# Fitting a minibinder to a helical face of the Clp protease

A phenylalanine stands out on one helix of our target, its aromatic ring set between aliphatic side chains and a polar, acidic helix end. The target is the ATP-dependent Clp protease proteolytic subunit from Wigglesworthia glossinidia brevipalpis.

Target sequence: MNLIPTVVEKNARGERSYDIFSRLLKERIIFVTGKIEDYMANLIIAQMIFLESEDPEKDIFLYINSPGGVVTSGMSIYDTMQFIKCEVSTLCIGQSSSMAALILASGEKGKRFSLPNARIMIHQPLGGSQGQATDIAIHTTEILKIKKCMIELLSKHTGQSAEIISKDTERDRFFSGSEAVIYGLIDKVITCRK

Starting minibinder, 63 residues in three helices: DFKEENREEYKEIVEKYKEKKGGQLSENKIIAIEILLSSLEYLLENGKEEEAKIFLSMLKVIL

All structures and binding effects described here were computed, and none was measured. Each round mutated the parent sequence, meaning the best binder so far.

## 1. Glu51 to Asn, Met58 to Trp

With these two mutations in binder helix 3, the variant was predicted to bind less tightly than the starting sequence. One removed a charge, and the other replaced a flexible chain with a bulky ring. Neither design could be placed reliably on the target, so contacts offered no explanation.

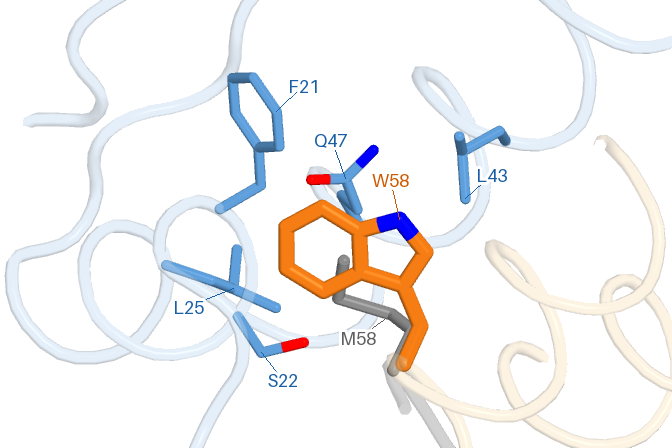
Met58 to Trp near target Leu25, Leu43 and Gln47, with the old side chain gray, the new one orange and target residues blue. Here and below, any dashes link polar atoms that lie close in one sampled model; the text follows the consensus of the predictions, so the two can differ.

## 2. Ser57 to Lys

The computed verdict on this mutation was stabilizing, and the variant became the parent sequence. The binder now had a credible placement, with Lys57 on helix 3 grazing target Asp19. The longer side chain or its positive charge may have helped, though so light a contact explains little.

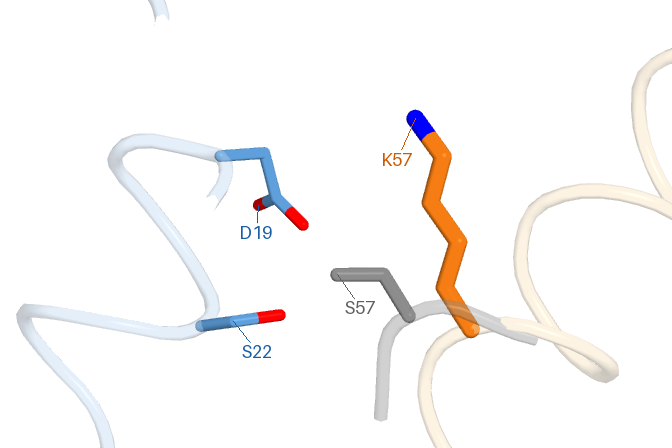
Ser57 to Lys beside target Asp19 and Ser22.

## 3. Ser26 to Asn, Val61 to Ile

The modelled interaction kept about the same strength, and the pair was not adopted. Binder loop position 26 brushed target Ser53 with either side chain. The larger Ile61 packed against target Ser22 instead of Phe50, while binder Asn28 lost its hydrogen bond to target Glu52.

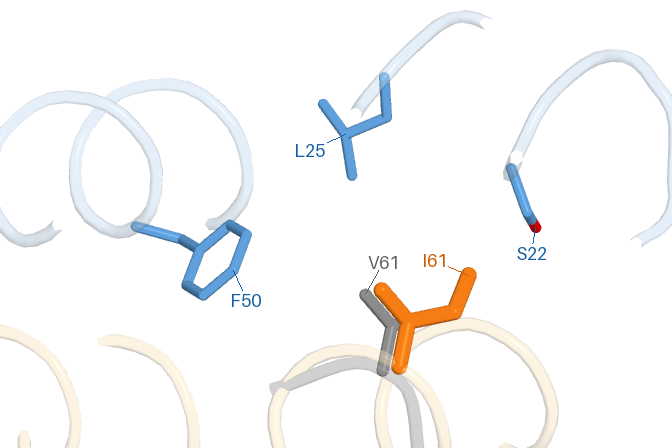
Val61 to Ile among target Ser22, Leu25 and Phe50.

## 4. Phe55 to Tyr

This variant was predicted to bind less tightly than the parent sequence. Phe55, on helix 3, had rested against target Tyr39 and Leu43, and with tyrosine the binder's placement became uncertain. The added hydroxyl was probably costly to bury in that nonpolar contact.

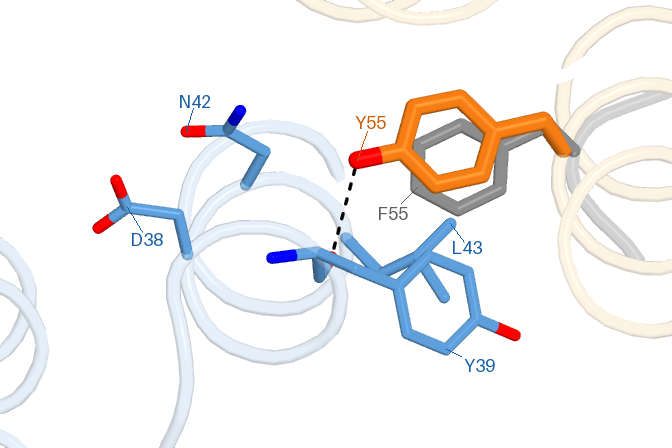
Phe55 to Tyr near target Tyr39, Asn42 and Leu43.

## 5. Leu36 to His, Phe55 to Trp

Together these mutations were strongly destabilizing for predicted binding. Leu36, on helix 2, had covered target Leu43 and Ala46, sharing Leu43 with binder Phe55. No reliable arrangement survived. Histidine's polarity, tryptophan's bulk or both may have disrupted this hydrophobic cluster.

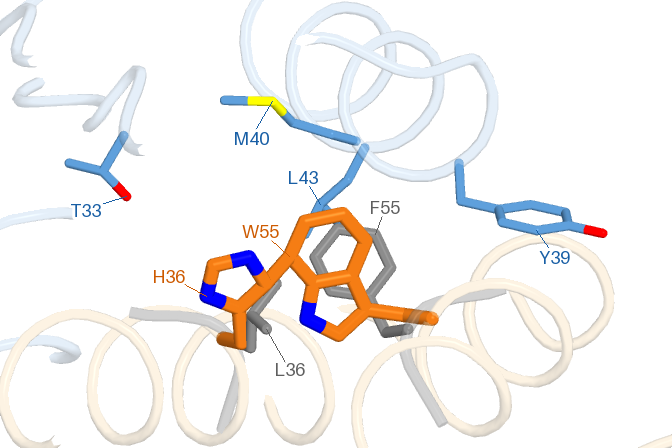
Leu36 to His and Phe55 to Trp near target Tyr39, Met40 and Leu43, with the old binder laid onto the new pose.

## 6. Ile35 to Asn, Ile62 to Asp

The computed interaction lost much of its strength. Binder Ile35 had leaned on target Asn42, and binder Ile62 on target Phe50, but the variant had no dependable placement. Both mutations removed nonpolar surface, and a carboxylate would be a poor partner for the face of an aromatic ring. Either could have been responsible.

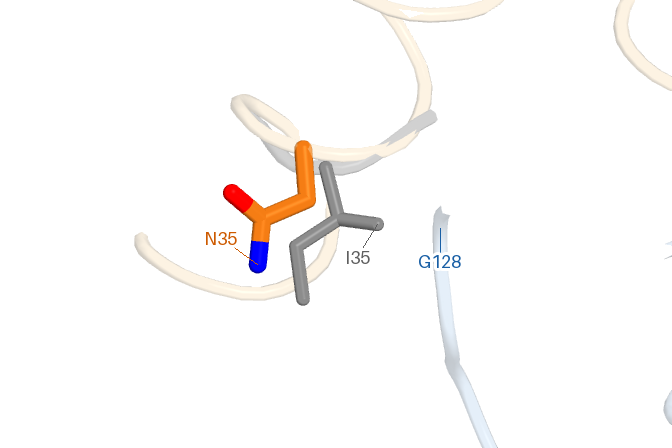
Ile35 to Asn near target Gly128, with the old binder superimposed on the new pose.

## 7. Glu50 to His, Ile54 to Val

The complex with this variant was predicted to be looser. His50 packed against and hydrogen-bonded to target Asn2, which the glutamate had only brushed, and position 54 still grazed target Leu43. Binder Lys60 gained a backbone hydrogen bond to target Arg16, and binder Val61 met target Ser22. However, binder Asn28 lost its bond to target Glu52. That loss had been tolerated in round 3, so the contacts did not explain the decline.

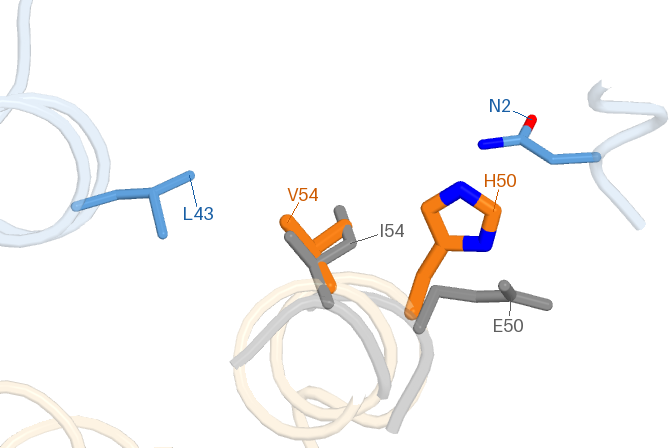
Glu50 to His and Ile54 to Val with target Asn2 and Leu43.

## 8. Arg7 to Trp, Val61 to Ile

This pair was about neutral for modelled binding and was not kept. Position 7, on helix 1, made no lasting target contact, and Ile61 again traded target Phe50 for Ser22. Binder Lys57 formed a salt bridge with target Asp19 without net benefit, suggesting that charge pairing there was worth little.

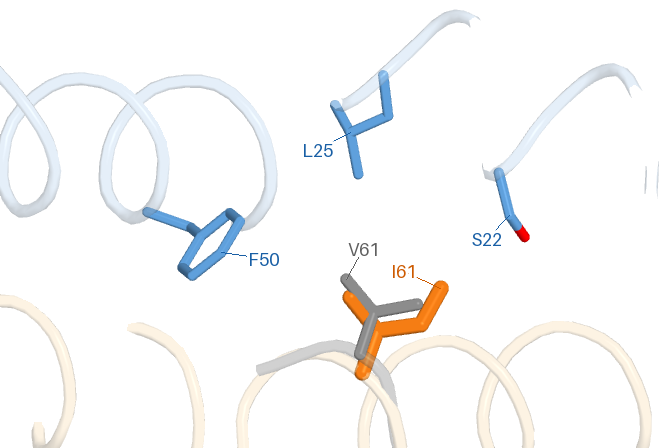
Val61 to Ile with target Ser22, Leu25 and Phe50.

## 9. Tyr42 to Val, Ile62 to Val

The predicted interaction roughly held its strength, and the parent sequence stayed. The smaller side chains kept their target partners, Tyr39 for position 42 and Phe50 for position 62, so a modest nonpolar group apparently sufficed. Elsewhere, binder Phe2 reached target Met1, while binder Leu36 slipped off target Leu43.

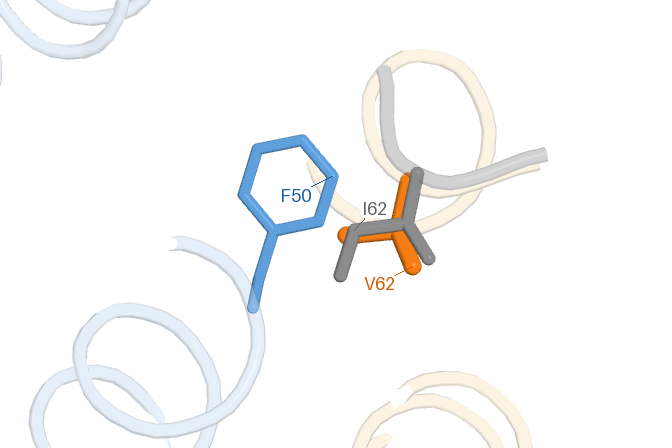
Ile62 to Val beside target Phe50.

## 10. Glu19 to Arg

This variant was expected to bind about as tightly as the parent sequence and was set aside. The charge reversal lay on helix 1, where neither side chain steadily engaged the target. Binder Leu36 and Met58 both lost their packing against target Leu43, at no evident cost.

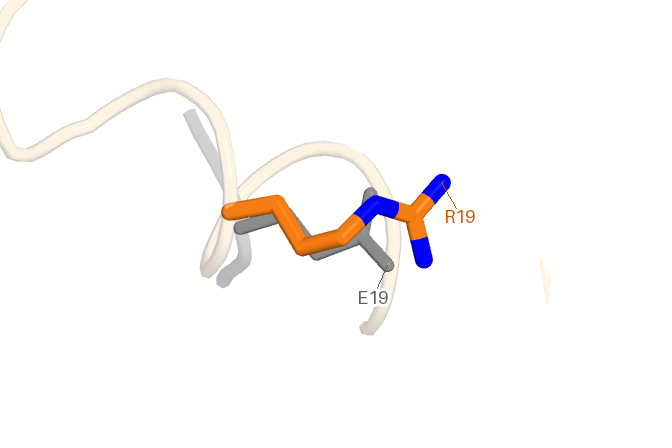
Glu19 to Arg, with no target residue close enough to draw.

## 11. Tyr42 to Ser, Lys57 to Ile

The prediction for this pair was stabilizing, and both mutations entered the parent sequence. Ser42 gave up the contact with target Tyr39, while Ile57 lightly touched target Asp19 and Ser22. Position 57 evidently did not require a positive charge. Lysine and isoleucine both offer more hydrocarbon than serine, which may have mattered, but neither mutation here was tested alone.

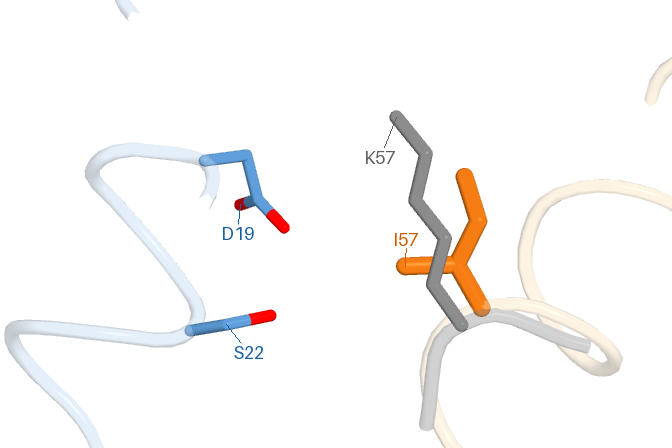
Lys57 to Ile beside target Asp19 and Ser22.

## 12. Asn28 to Tyr

The modelled interaction lost strength. Asn28, early in helix 2, had packed against target Ile49 and Ser53 and hydrogen-bonded to Glu52. Tyrosine kept only Ile49, which binder Ala32 no longer reached. The ring probably suited this polar edge poorly, and new contacts from binder Phe2 and Glu50 to target Lys10, including a salt bridge, did not compensate.

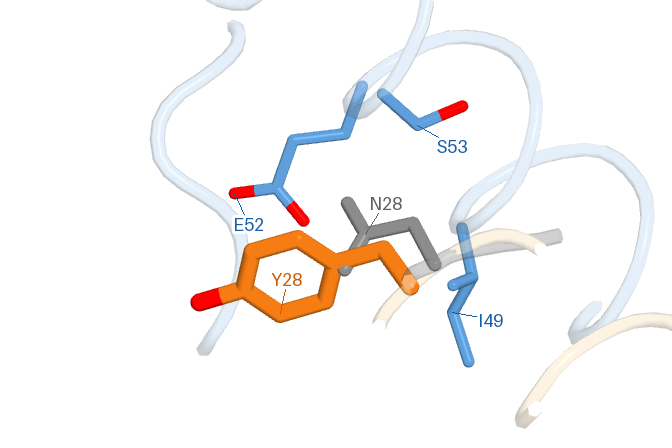
Asn28 to Tyr near target Ile49, Glu52 and Ser53.

## 13. Ala32 to Asp, Leu43 to Met

This variant was predicted to bind far less tightly. Binder Ala32 had nestled among target Ala46, Ile49 and Phe50, and binder Leu43 had lain against target Tyr39. Afterwards the binder could not be positioned with confidence. Burying a charge in that snug nonpolar site seems the likelier cause, although methionine may have contributed.

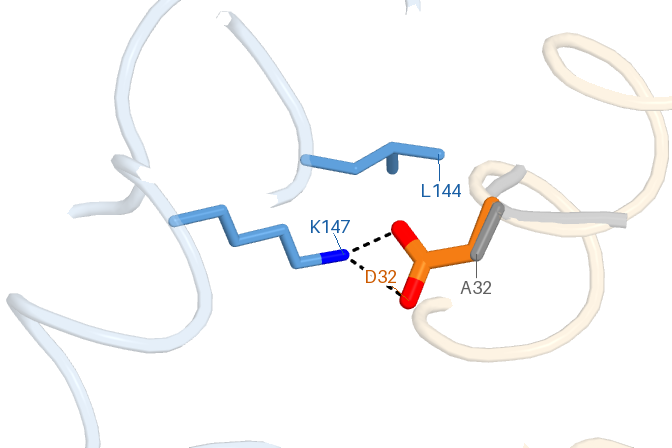
Ala32 to Asp near target Leu144 and Lys147, with the old binder overlaid on the new pose.

## 14. Tyr17 to Phe, Ile54 to Thr

These mutations were computed to stabilize binding, and both were carried forward. Position 17, on helix 1, made no persistent target contact before or after losing its hydroxyl. The smaller, more polar Thr54 skimmed target Leu43 just as isoleucine had. The contacts left this gain unexplained.

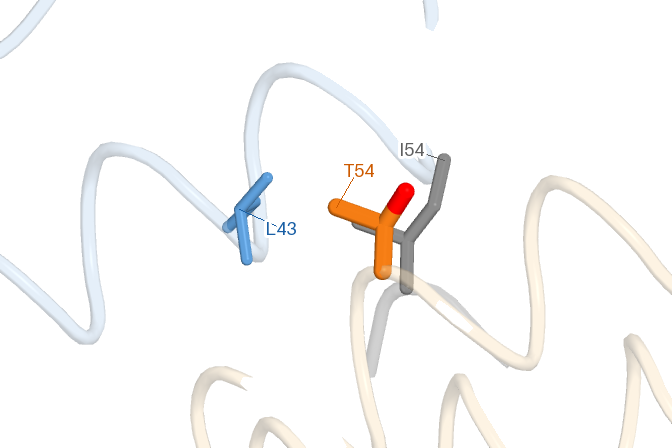
Ile54 to Thr beside target Leu43.

## 15. Asp1 to Gly, Leu59 to Ser

The predicted interaction weakened. Neither position steadily touched the target in either form. Binder Asn28 and Asn46 gained hydrogen bonds to the target's Ile49 backbone and Tyr39, respectively, and binder Val61 met target Ser22, but binder Ala32 lost target Ile49. Removing the leucine may have loosened helix 3 within the binder's own fold.

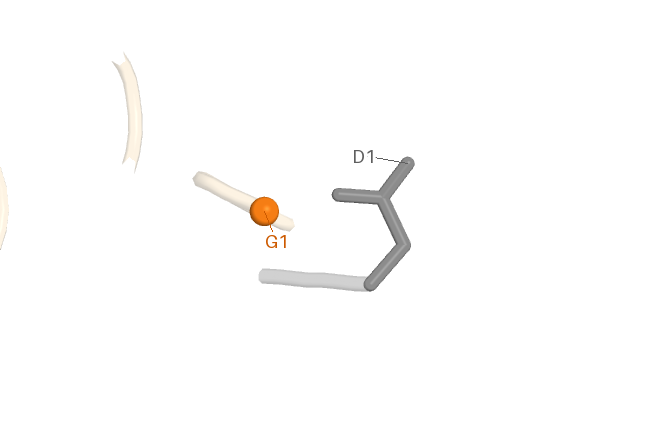
Asp1 to Gly, with no target residue near enough to show.

## 16. Leu36 to Phe

With this single mutation, the modelled complex was far less tight. Leucine had fitted against target Leu43 and Ala46, whereas phenylalanine left no trustworthy binding arrangement. Hydrophobicity alone was therefore insufficient. Together with the histidine in round 5, this suggested that the site cannot accommodate a rigid ring.

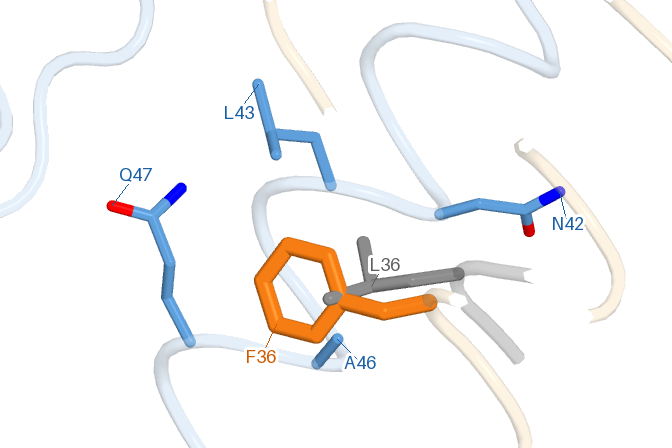
Leu36 to Phe among target Asn42, Leu43, Ala46 and Gln47.

## 17. Phe2 to Trp, Lys29 to Glu

The computed effect of this pair was strongly destabilizing. Phe2 had made no steady target contact, but Lys29 had packed against target Phe50 and formed a salt bridge with Glu54. The variant had no convincing placement. Repulsion between glutamates is a plausible reason, though the tryptophan's part was not separated out.

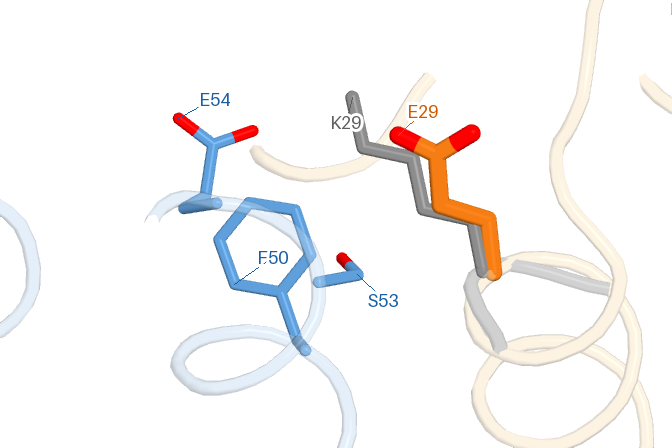
Lys29 to Glu near target Phe50, Ser53 and Glu54.

## 18. Lys18 to Glu, Asn28 to Lys

The predicted interaction gained strength, and both mutations were kept. Position 18 remained without a regular target partner. Lys28 packed against target Glu52 and Ser53, giving up Ile49 and replacing the hydrogen bond to Glu52 with a salt bridge. Binder Ala32 and Val61 gained packing against target Phe50 and Ser22, respectively. Charge complementarity probably helped, although an indirect contribution from Glu18 remained possible.

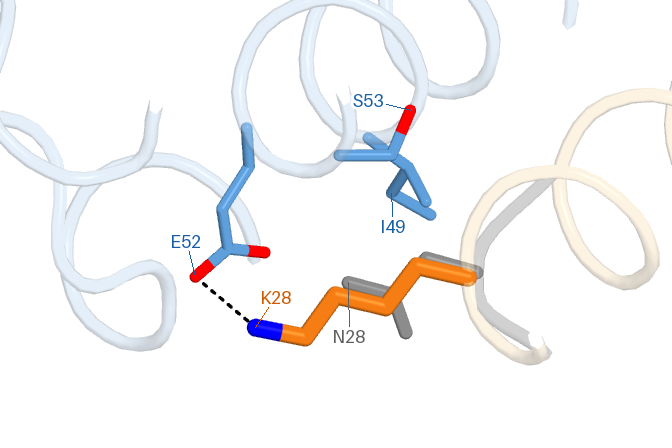
Asn28 to Lys near target Ile49, Glu52 and Ser53.

## The resulting design and what the target favors

Round 18 gave the best design, carrying Tyr17 to Phe, Lys18 to Glu, Asn28 to Lys, Tyr42 to Ser, Ile54 to Thr and Ser57 to Ile. Its predicted binding was far better than that of the start, with moderate confidence in the interface.

Final sequence: DFKEENREEYKEIVEKFEEKKGGQLSEKKIIAIEILLSSLESLLENGKEEEAKTFLIMLKVIL

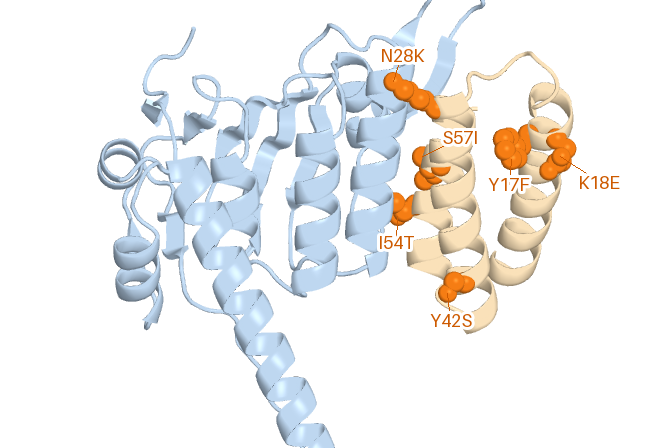
The final complex, with the target pale blue, the binder pale orange and side chains that differ from the start as orange spheres.

The predictions favor a closely fitted nonpolar face on binder helices 2 and 3. On helix 2, that means a small Ala32 against target Ala46, Ile49 and Phe50, and an aliphatic Leu36 against target Leu43 and Ala46. Binder Ile35 and a hydrogen-bonding Ser39 meet target Asn42, while binder Leu43 and Phe55 cover target Tyr39. Further along helix 3, Met58 spans target Leu25, Leu43 and Gln47, and either valine or isoleucine appears acceptable at binder positions 61 and 62.

Near the target's acidic Glu52 and Glu54, the predictions favor lysines at binder positions 28 and 29. They disfavor tyrosine at 28 or 55 and phenylalanine at 36. On the weaker evidence of paired mutations, they also argue against acidic residues at 29, 32 and 62, asparagine at 35, histidine at 36 and tryptophan at 55 or 58.